# Designing a minibinder against a Segetibacter lipocalin-like protein

A surface that mixes greasy side chains, charges of both signs and exposed loop backbone poses a chemical problem: a binder must cover the nonpolar parts while replacing the hydrogen bonds that polar groups otherwise make with water. Here that surface belongs to a lipocalin-like domain-containing protein from Segetibacter. Every structure and binding outcome below comes from computation, not experiment.

Target sequence: MFSTAEMTLLSRNRTSMKYLLSSLIIIAFFLNSCEKDQNRKLLGGYFKYSINGKETIINDEVGINSNVFDCTFKGDSVLTINVSKIYEGAGFIVKSDSIKDGTYVLDNANKAYYTNPLDQKRYYTNDKFKGTLNIKKGTFEAKELLYTLEGTFNFQAVDTVTGKNFNVVNGSFLMERTTFH

Starting binder sequence: MTPAEIIAKSLEFVLEYLAIKNGSKEELRDLLERVEAFKENTDLSPFDVEFVRSKLNKVVDRIKVLIRQ

The predicted pose of the binder on its target:
Amino acid sequence: MFSTAEMTLLSRNRTSMKYLLSSLIIIAFFLNSCEKDQNRKLLGGYFKYSINGKETIINDEVGINSNVFDCTFKGDSVLTINVSKIYEGAGFIVKSDSIKDGTYVLDNANKAYYTNPLDQKRYYTNDKFKGTLNIKKGTFEAKELLYTLEGTFNFQAVDTVTGKNFNVVNGSFLMERTTFH
Amino acid sequence: MTPAEIIAKSLEFVLEYLAIKNGSKEELRDLLERVEAFKENTDLSPFDVEFVRSKLNKVVDRIKVLIRQ
């Protein structure tokens, strides 16, 4: 447990101490990871997949970085997921009359994509390069404070101009939010 | 606001959260209200600022969990 005095010092800093504050914030970010009170990690989800036997895992974290970990519903008819670190990542855009638990075909209508870090291009599913996404909605049962979205996926993604493609396999994720809006 | 201003303000909220996350519930509620007001009054849908929308949503979620405990 970190003291209130440490937080008060940071919140009451004199404006001339910018360099010290920046250093303390960076250090506190790396050191403030105690989760003992919760027996369950409440501070994040994960998103993982493999390409050519190489696994990528992106954890849901709060920090000063370019990482994206986004999961939203527009009403109950559009689900978007966009997860990345640096220039690598993946995501989904799923549309339905009502998004329910179950399996969705990933194609030209319900898309998945992969962003390749080596060329910084985004590769999509279409009607020839397809996949599946399985989703399951839930709640954190102890308090129903958090809504969850779990999923598994696999897909082939292509750049139709070049024909270059990727086979994204062993995909899974957990998203935890107070709302998905 | 310009995209650069939106990004700067959003990252200031993230830094503020990191500084006070172990602080009082009163401090956390104040930050939560300011972040939610900013999200309500700012268009975060443009591509240029999409990444900070994710960050602000996480800050809101983390504060809500912290003040319930």

The binder is a 69-residue helical miniprotein that meets the target with its first and third helices. All mutations are in the binder, and each variant is compared with the baseline, the best design so far.

1. The variant is Y17E+D61Y. Binder Y17 rests on target V62, while D61 lies against target R177 and T178 and hydrogen-bonds to the threonine. Predicted affinity falls, and the starting design remains the baseline. No reliable binding arrangement emerges. A charge may be unwelcome beside the valine, or a bulky ring may fit poorly where the short aspartate sits.

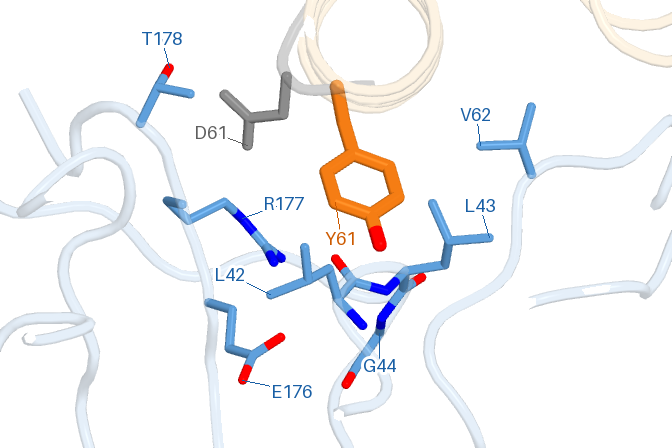
D61Y near target R177 and T178, overlaid on the baseline pose, with the old side chain gray, the new one orange and target residues blue. Each close-up shows one of several predicted models, with close polar atoms joined by dashes; the discussion ignores those that don't recur across predictions.

2. Next is K55F+D61L. Binder K55 hydrogen-bonds to target N65 and the backbone of G63 and N65, while D61 bonds to target T178. The pair is predicted to destabilize the complex and is dropped. The binder's placement becomes uncertain, perhaps because neither hydrophobic replacement can make side-chain hydrogen bonds.

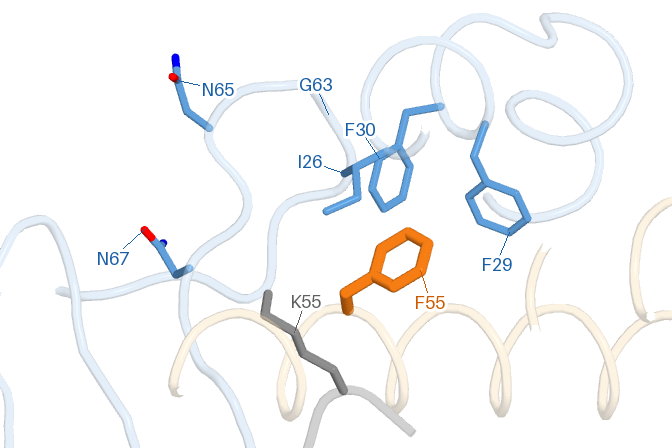
K55F with target G63, N65 and N67.

3. I20V+N22D alters a first-helix residue and a loop residue, neither in steady contact with the target. Predicted affinity is essentially unchanged, so the baseline stays. The new side chains also lack steady contacts. The binder shifts, with R68 gaining a bond to the target L145 backbone and R62 losing its hold on target L43 and D60.

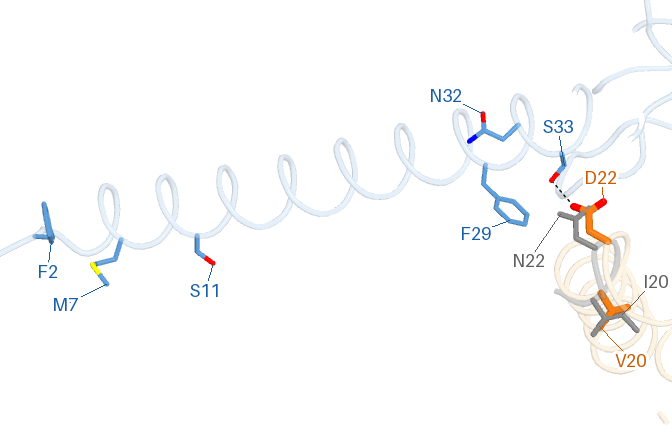
I20V and N22D with target F29, N32 and S33.

4. In L11N+L18E+F51V, the original L11 packs against target I64, L18 grazes target V62, and F51 only brushes target N65 and V68. Predicted affinity rises, and this variant becomes the baseline. N11 still meets I64 and E18 stays peripheral, but V51 now packs against V68. In a shifted pose, binder K55 trades its bonds to the target G63 and N65 backbone for one to I64, K58 and R68 gain backbone bonds, and E50 no longer sits close to the like-charged target D70. The smaller valine may let the helix settle better, though no mutation is tested alone.

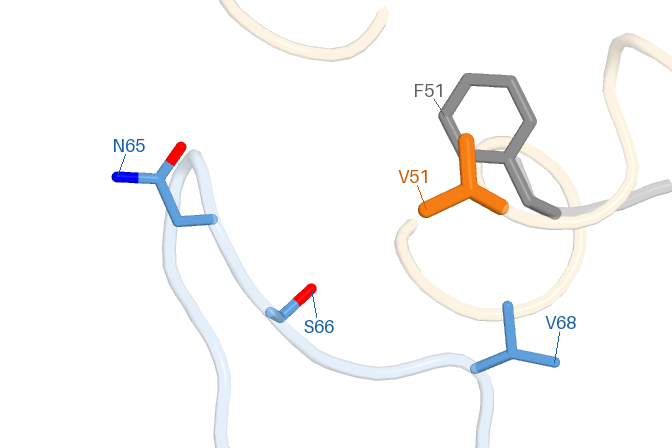
F51V with target N65, S66 and V68.

5. K55H+R68I replaces binder K55, bonded to the target I64 backbone, and R68, bonded to the backbone of target E144 and L145. Predicted affinity is lower, and the variant is set aside. H55 finds hydrogen bonds to target S66, but I68 only packs against E144. Binder S54 and R62 also lose bonds to target D70 and L43, so the local gain may be outweighed by losses along the helix.

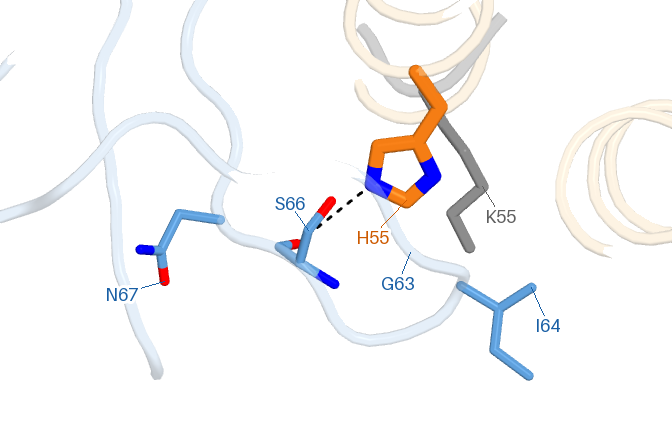
K55H with target G63, I64 and S66.

6. V60A+V65Y changes binder V60, which has no steady target contact, and V65, which touches target L43. These mutations are predicted to stabilize the complex, and both join the baseline. A60 remains off the interface, while Y65 spans target L43 and L146. Covering this leucine patch with a larger ring is the likeliest benefit, despite binder K58 losing its packing against target V62.

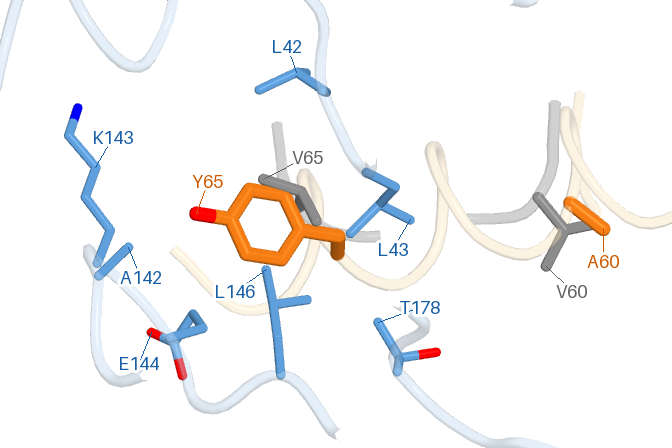
V65Y and V60A with target L43 and L146.

7. The variant is N22Q+K58S+R62L. Binder N22 has no steady partner, but K58 forms a salt bridge with target D60 and bonds to the backbone of target E61 and N67. Binder R62 bonds to the backbone of target L43 and D60. Predicted affinity falls sharply, and the baseline stands. The model cannot place the binder reliably, plausibly because serine is too short and leucine too nonpolar to rebuild that network.

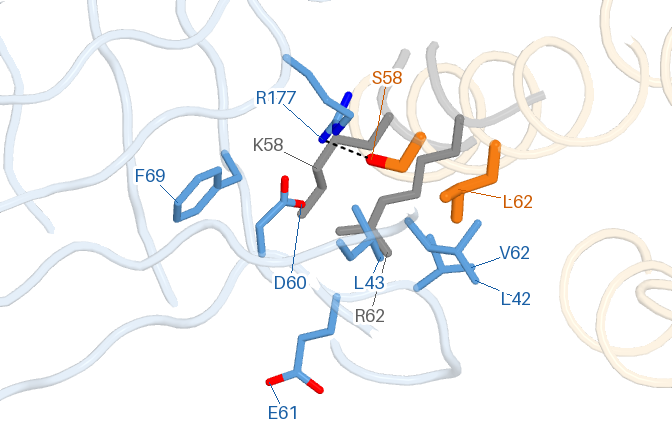
K58S and R62L with target L43, D60 and E61.

8. D61N+Q69E swaps an acid for an amide and an amide for an acid. Binder D61 bonds to both the side chain and backbone of target T178, beside R177; Q69 skims target K143. Predicted affinity is much lower, so neither is kept. N61 preserves the aspartate's contacts and E69 has no steady partner, which leaves the drop unexplained by contacts. Losing the negative charge near R177 is one possibility.

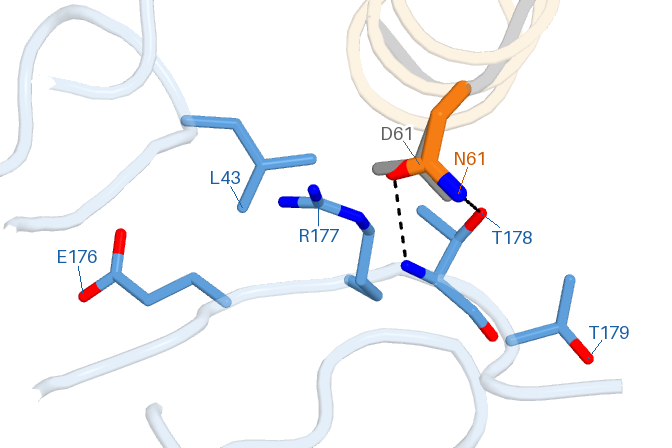
D61N with target R177 and T178, the baseline binder overlaid on the new pose.

9. V59K+R68K introduces lysines where binder V59 grazes target V62 and R68 now only brushes target E144, L145 and T178. The pair is predicted to destabilize the complex severely and is discarded. No dependable pose results. Such light contacts explain little, although a charge at position 59 might disturb the binder's own packing.

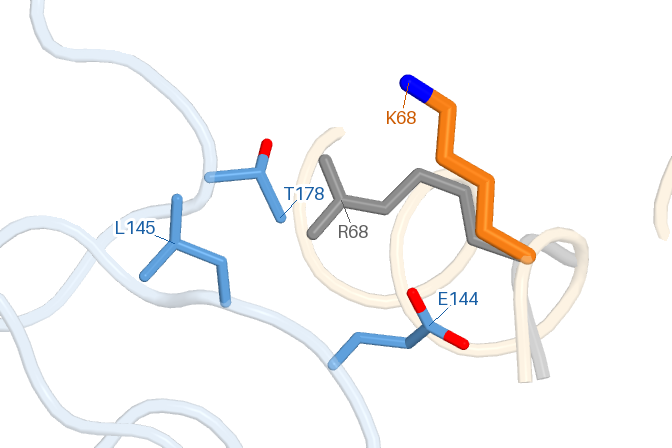
R68K with target E144, L145 and T178, overlaid on the baseline pose.

10. In P46S+K55A, binder P46 is a loop residue without steady target contact, and K55 bonds to the target I64 backbone. Predicted affinity is higher, making this the new baseline. S46 stays off the interface and A55 barely reaches the target loop. Binder V51 and K58 gain packing against target N65 and V62, respectively, while R62 loses its bond to the target D60 backbone. A small residue at 55 may leave the loop room that phenylalanine and histidine do not, though P46S could also contribute.

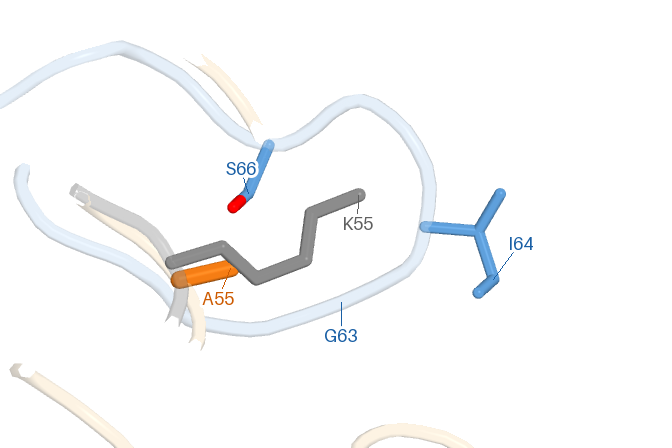
K55A with target G63, I64 and S66.

11. E50S+K58G+D61N alters binder E50, which packs against target V68 and bonds to N82, along with the partners of target D60 and T178. Predicted affinity falls steeply, and the baseline is retained. No binding mode is clear. Glycine removes the salt bridge and tends to weaken helices, but the other mutations may share responsibility.

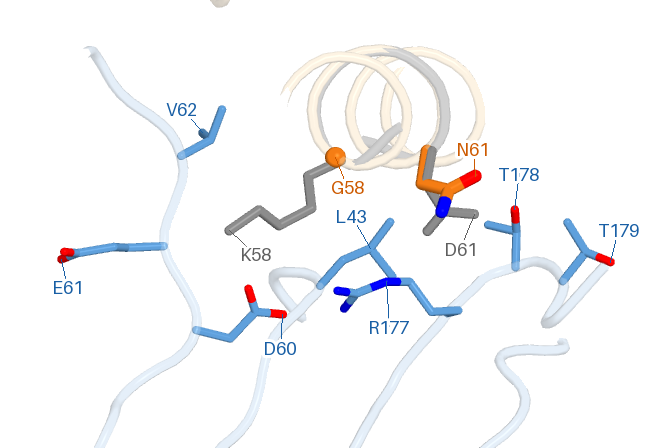
K58G and D61N with target D60, R177 and T178, overlaid on the baseline pose.

12. Next comes V51I+K58Q+Q69W. Binder V51 touches target N65, K58 pairs with target D60, and Q69 now rests on target R40. Predicted affinity is far lower, and the variant is dropped. I51 meets target V68, W69 has no steady partner, and binder Y65 loses target L146. Q58 still hydrogen-bonds to D60 and the target E61 backbone but gives up the salt bridge and contacts with target N67 and R177, suggesting that a neutral donor is an incomplete substitute.

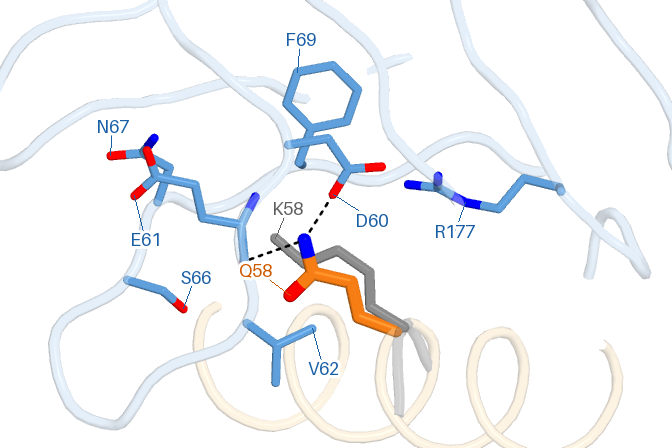
K58Q with target D60, E61 and N67, the baseline binder overlaid on the new pose.

13. E50K+Q69S reverses the charge of the residue bonded to target N82 and shortens the one touching target R40. A large fall in predicted affinity leaves the baseline in place. K50 still packs against target V68, but loses the N82 bond and approaches the positive target R122, a probable repulsion. S69 no longer holds R40.

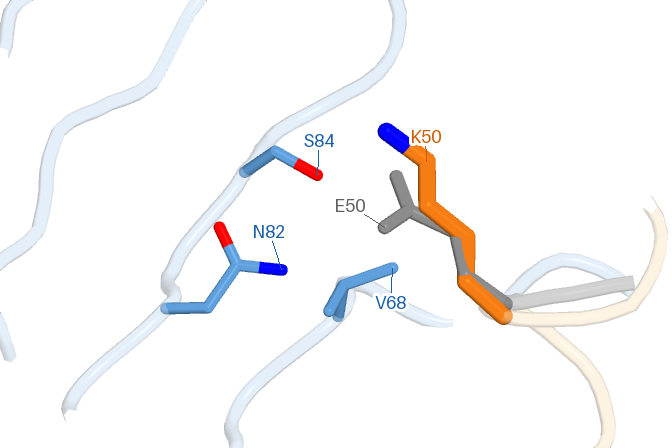
E50K with target V68, N82 and S84.

14. L15V+Y65K replaces binder L15, which lies against target I64, and Y65, which covers target L43 and L146 and bonds to the K41 backbone. The variant is predicted to destabilize the complex greatly and is not kept. V15 scarcely reaches I64, and K65 touches L146 and target T178 but loses L43 and K41. Reduced hydrophobic coverage probably outweighs the new contacts made by binder R62 and R68.

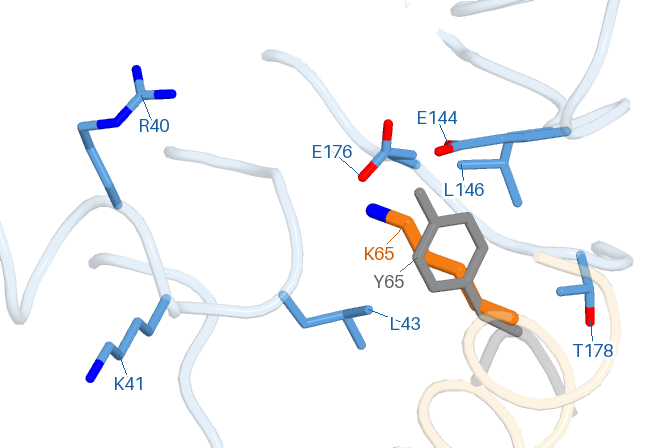
Y65K with target K41, L43 and L146.

15. In V14H+Y17L+D61Q, the original V14 sits on target G63 and I64, Y17 on target V62, and D61 on target L43, R177 and T178. Predicted affinity falls a long way, so the baseline holds. The binder adopts a different pose: H14 and L17 lack steady contacts, and Q61 meets target E176 instead. Altering both helices together may remove the fit that positions them.

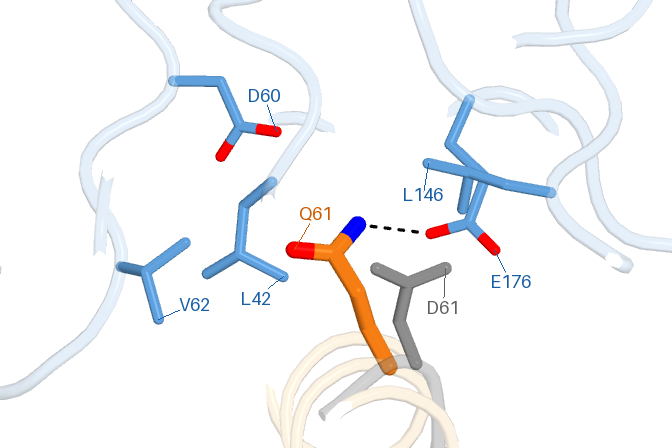
D61Q with target L42 and E176, the baseline binder overlaid on the new pose.

16. Y17G+K64Y changes binder Y17, packed against target V62, and K64, which only grazes target T178. Predicted affinity is markedly lower, and both mutations are discarded. The binder has no well-defined placement. Glycine probably uncovers V62 and loosens the helix, while the new tyrosine's effect cannot be separated.

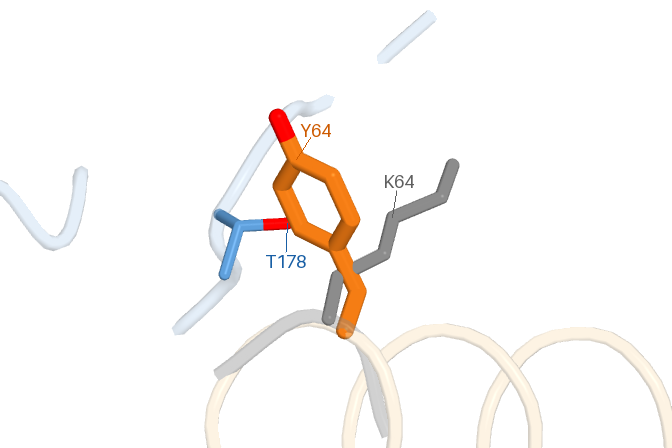
K64Y with target T178, overlaid on the baseline pose.

17. E50V+D61E changes the residues bonded to target N82 and T178. Predicted affinity falls substantially, and the baseline stays. V50 packs against target D70 and N82 without a hydrogen bond. E61 keeps its bonds to T178 but loses target L43. As the pose shifts, binder N11, V51 and S54 also lose contacts, so the longer acid may displace the helix, or the missing N82 bond may release it.

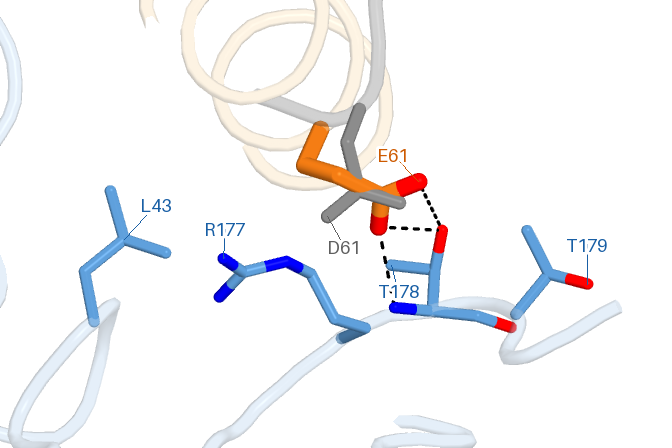
D61E with target L43, R177 and T178.

The best design overall is variant 10, carrying L11N+L18E+P46S+F51V+K55A+V60A+V65Y. Its predicted affinity is far higher than that of the starting design, and its interface is modelled with confidence.

Final binder sequence: MTPAEIIAKSNEFVLEYEAIKNGSKEELRDLLERVEAFKENTDLSSFDVEVVRSALNKVADRIKYLIRQ

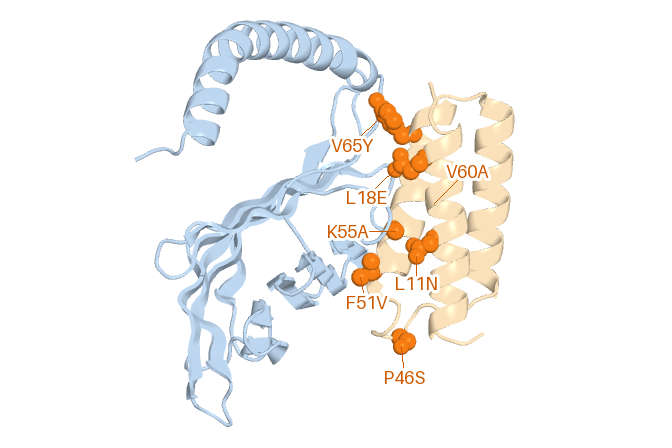
The final complex, with the target pale blue, the binder pale orange and mutated side chains as orange spheres.

For this target, the predictions favor a charged center on the binder's third helix: lysine at 58 for target D60 and nearby backbone, aspartate at 61 for target R177 and T178, and arginine at 62 for the target L43 backbone. Further along the interface, binder E50 bonds to target N82, while R53 and S54 engage target D70.

Around these polar contacts, the predictions favor well-sized packing groups: tyrosine at binder 65 over target L43 and L146, binder V14, L15 and Y17 against the target V62–I64 loop, and compact residues at binder 51 and 55.

They disfavor removing the charge at binder 58, even a conservative replacement at 61, a positive charge at 50 or 65, rings at 55, and loss of the tyrosine at 17. Because every variant combines mutations, these preferences remain inferences about individual positions.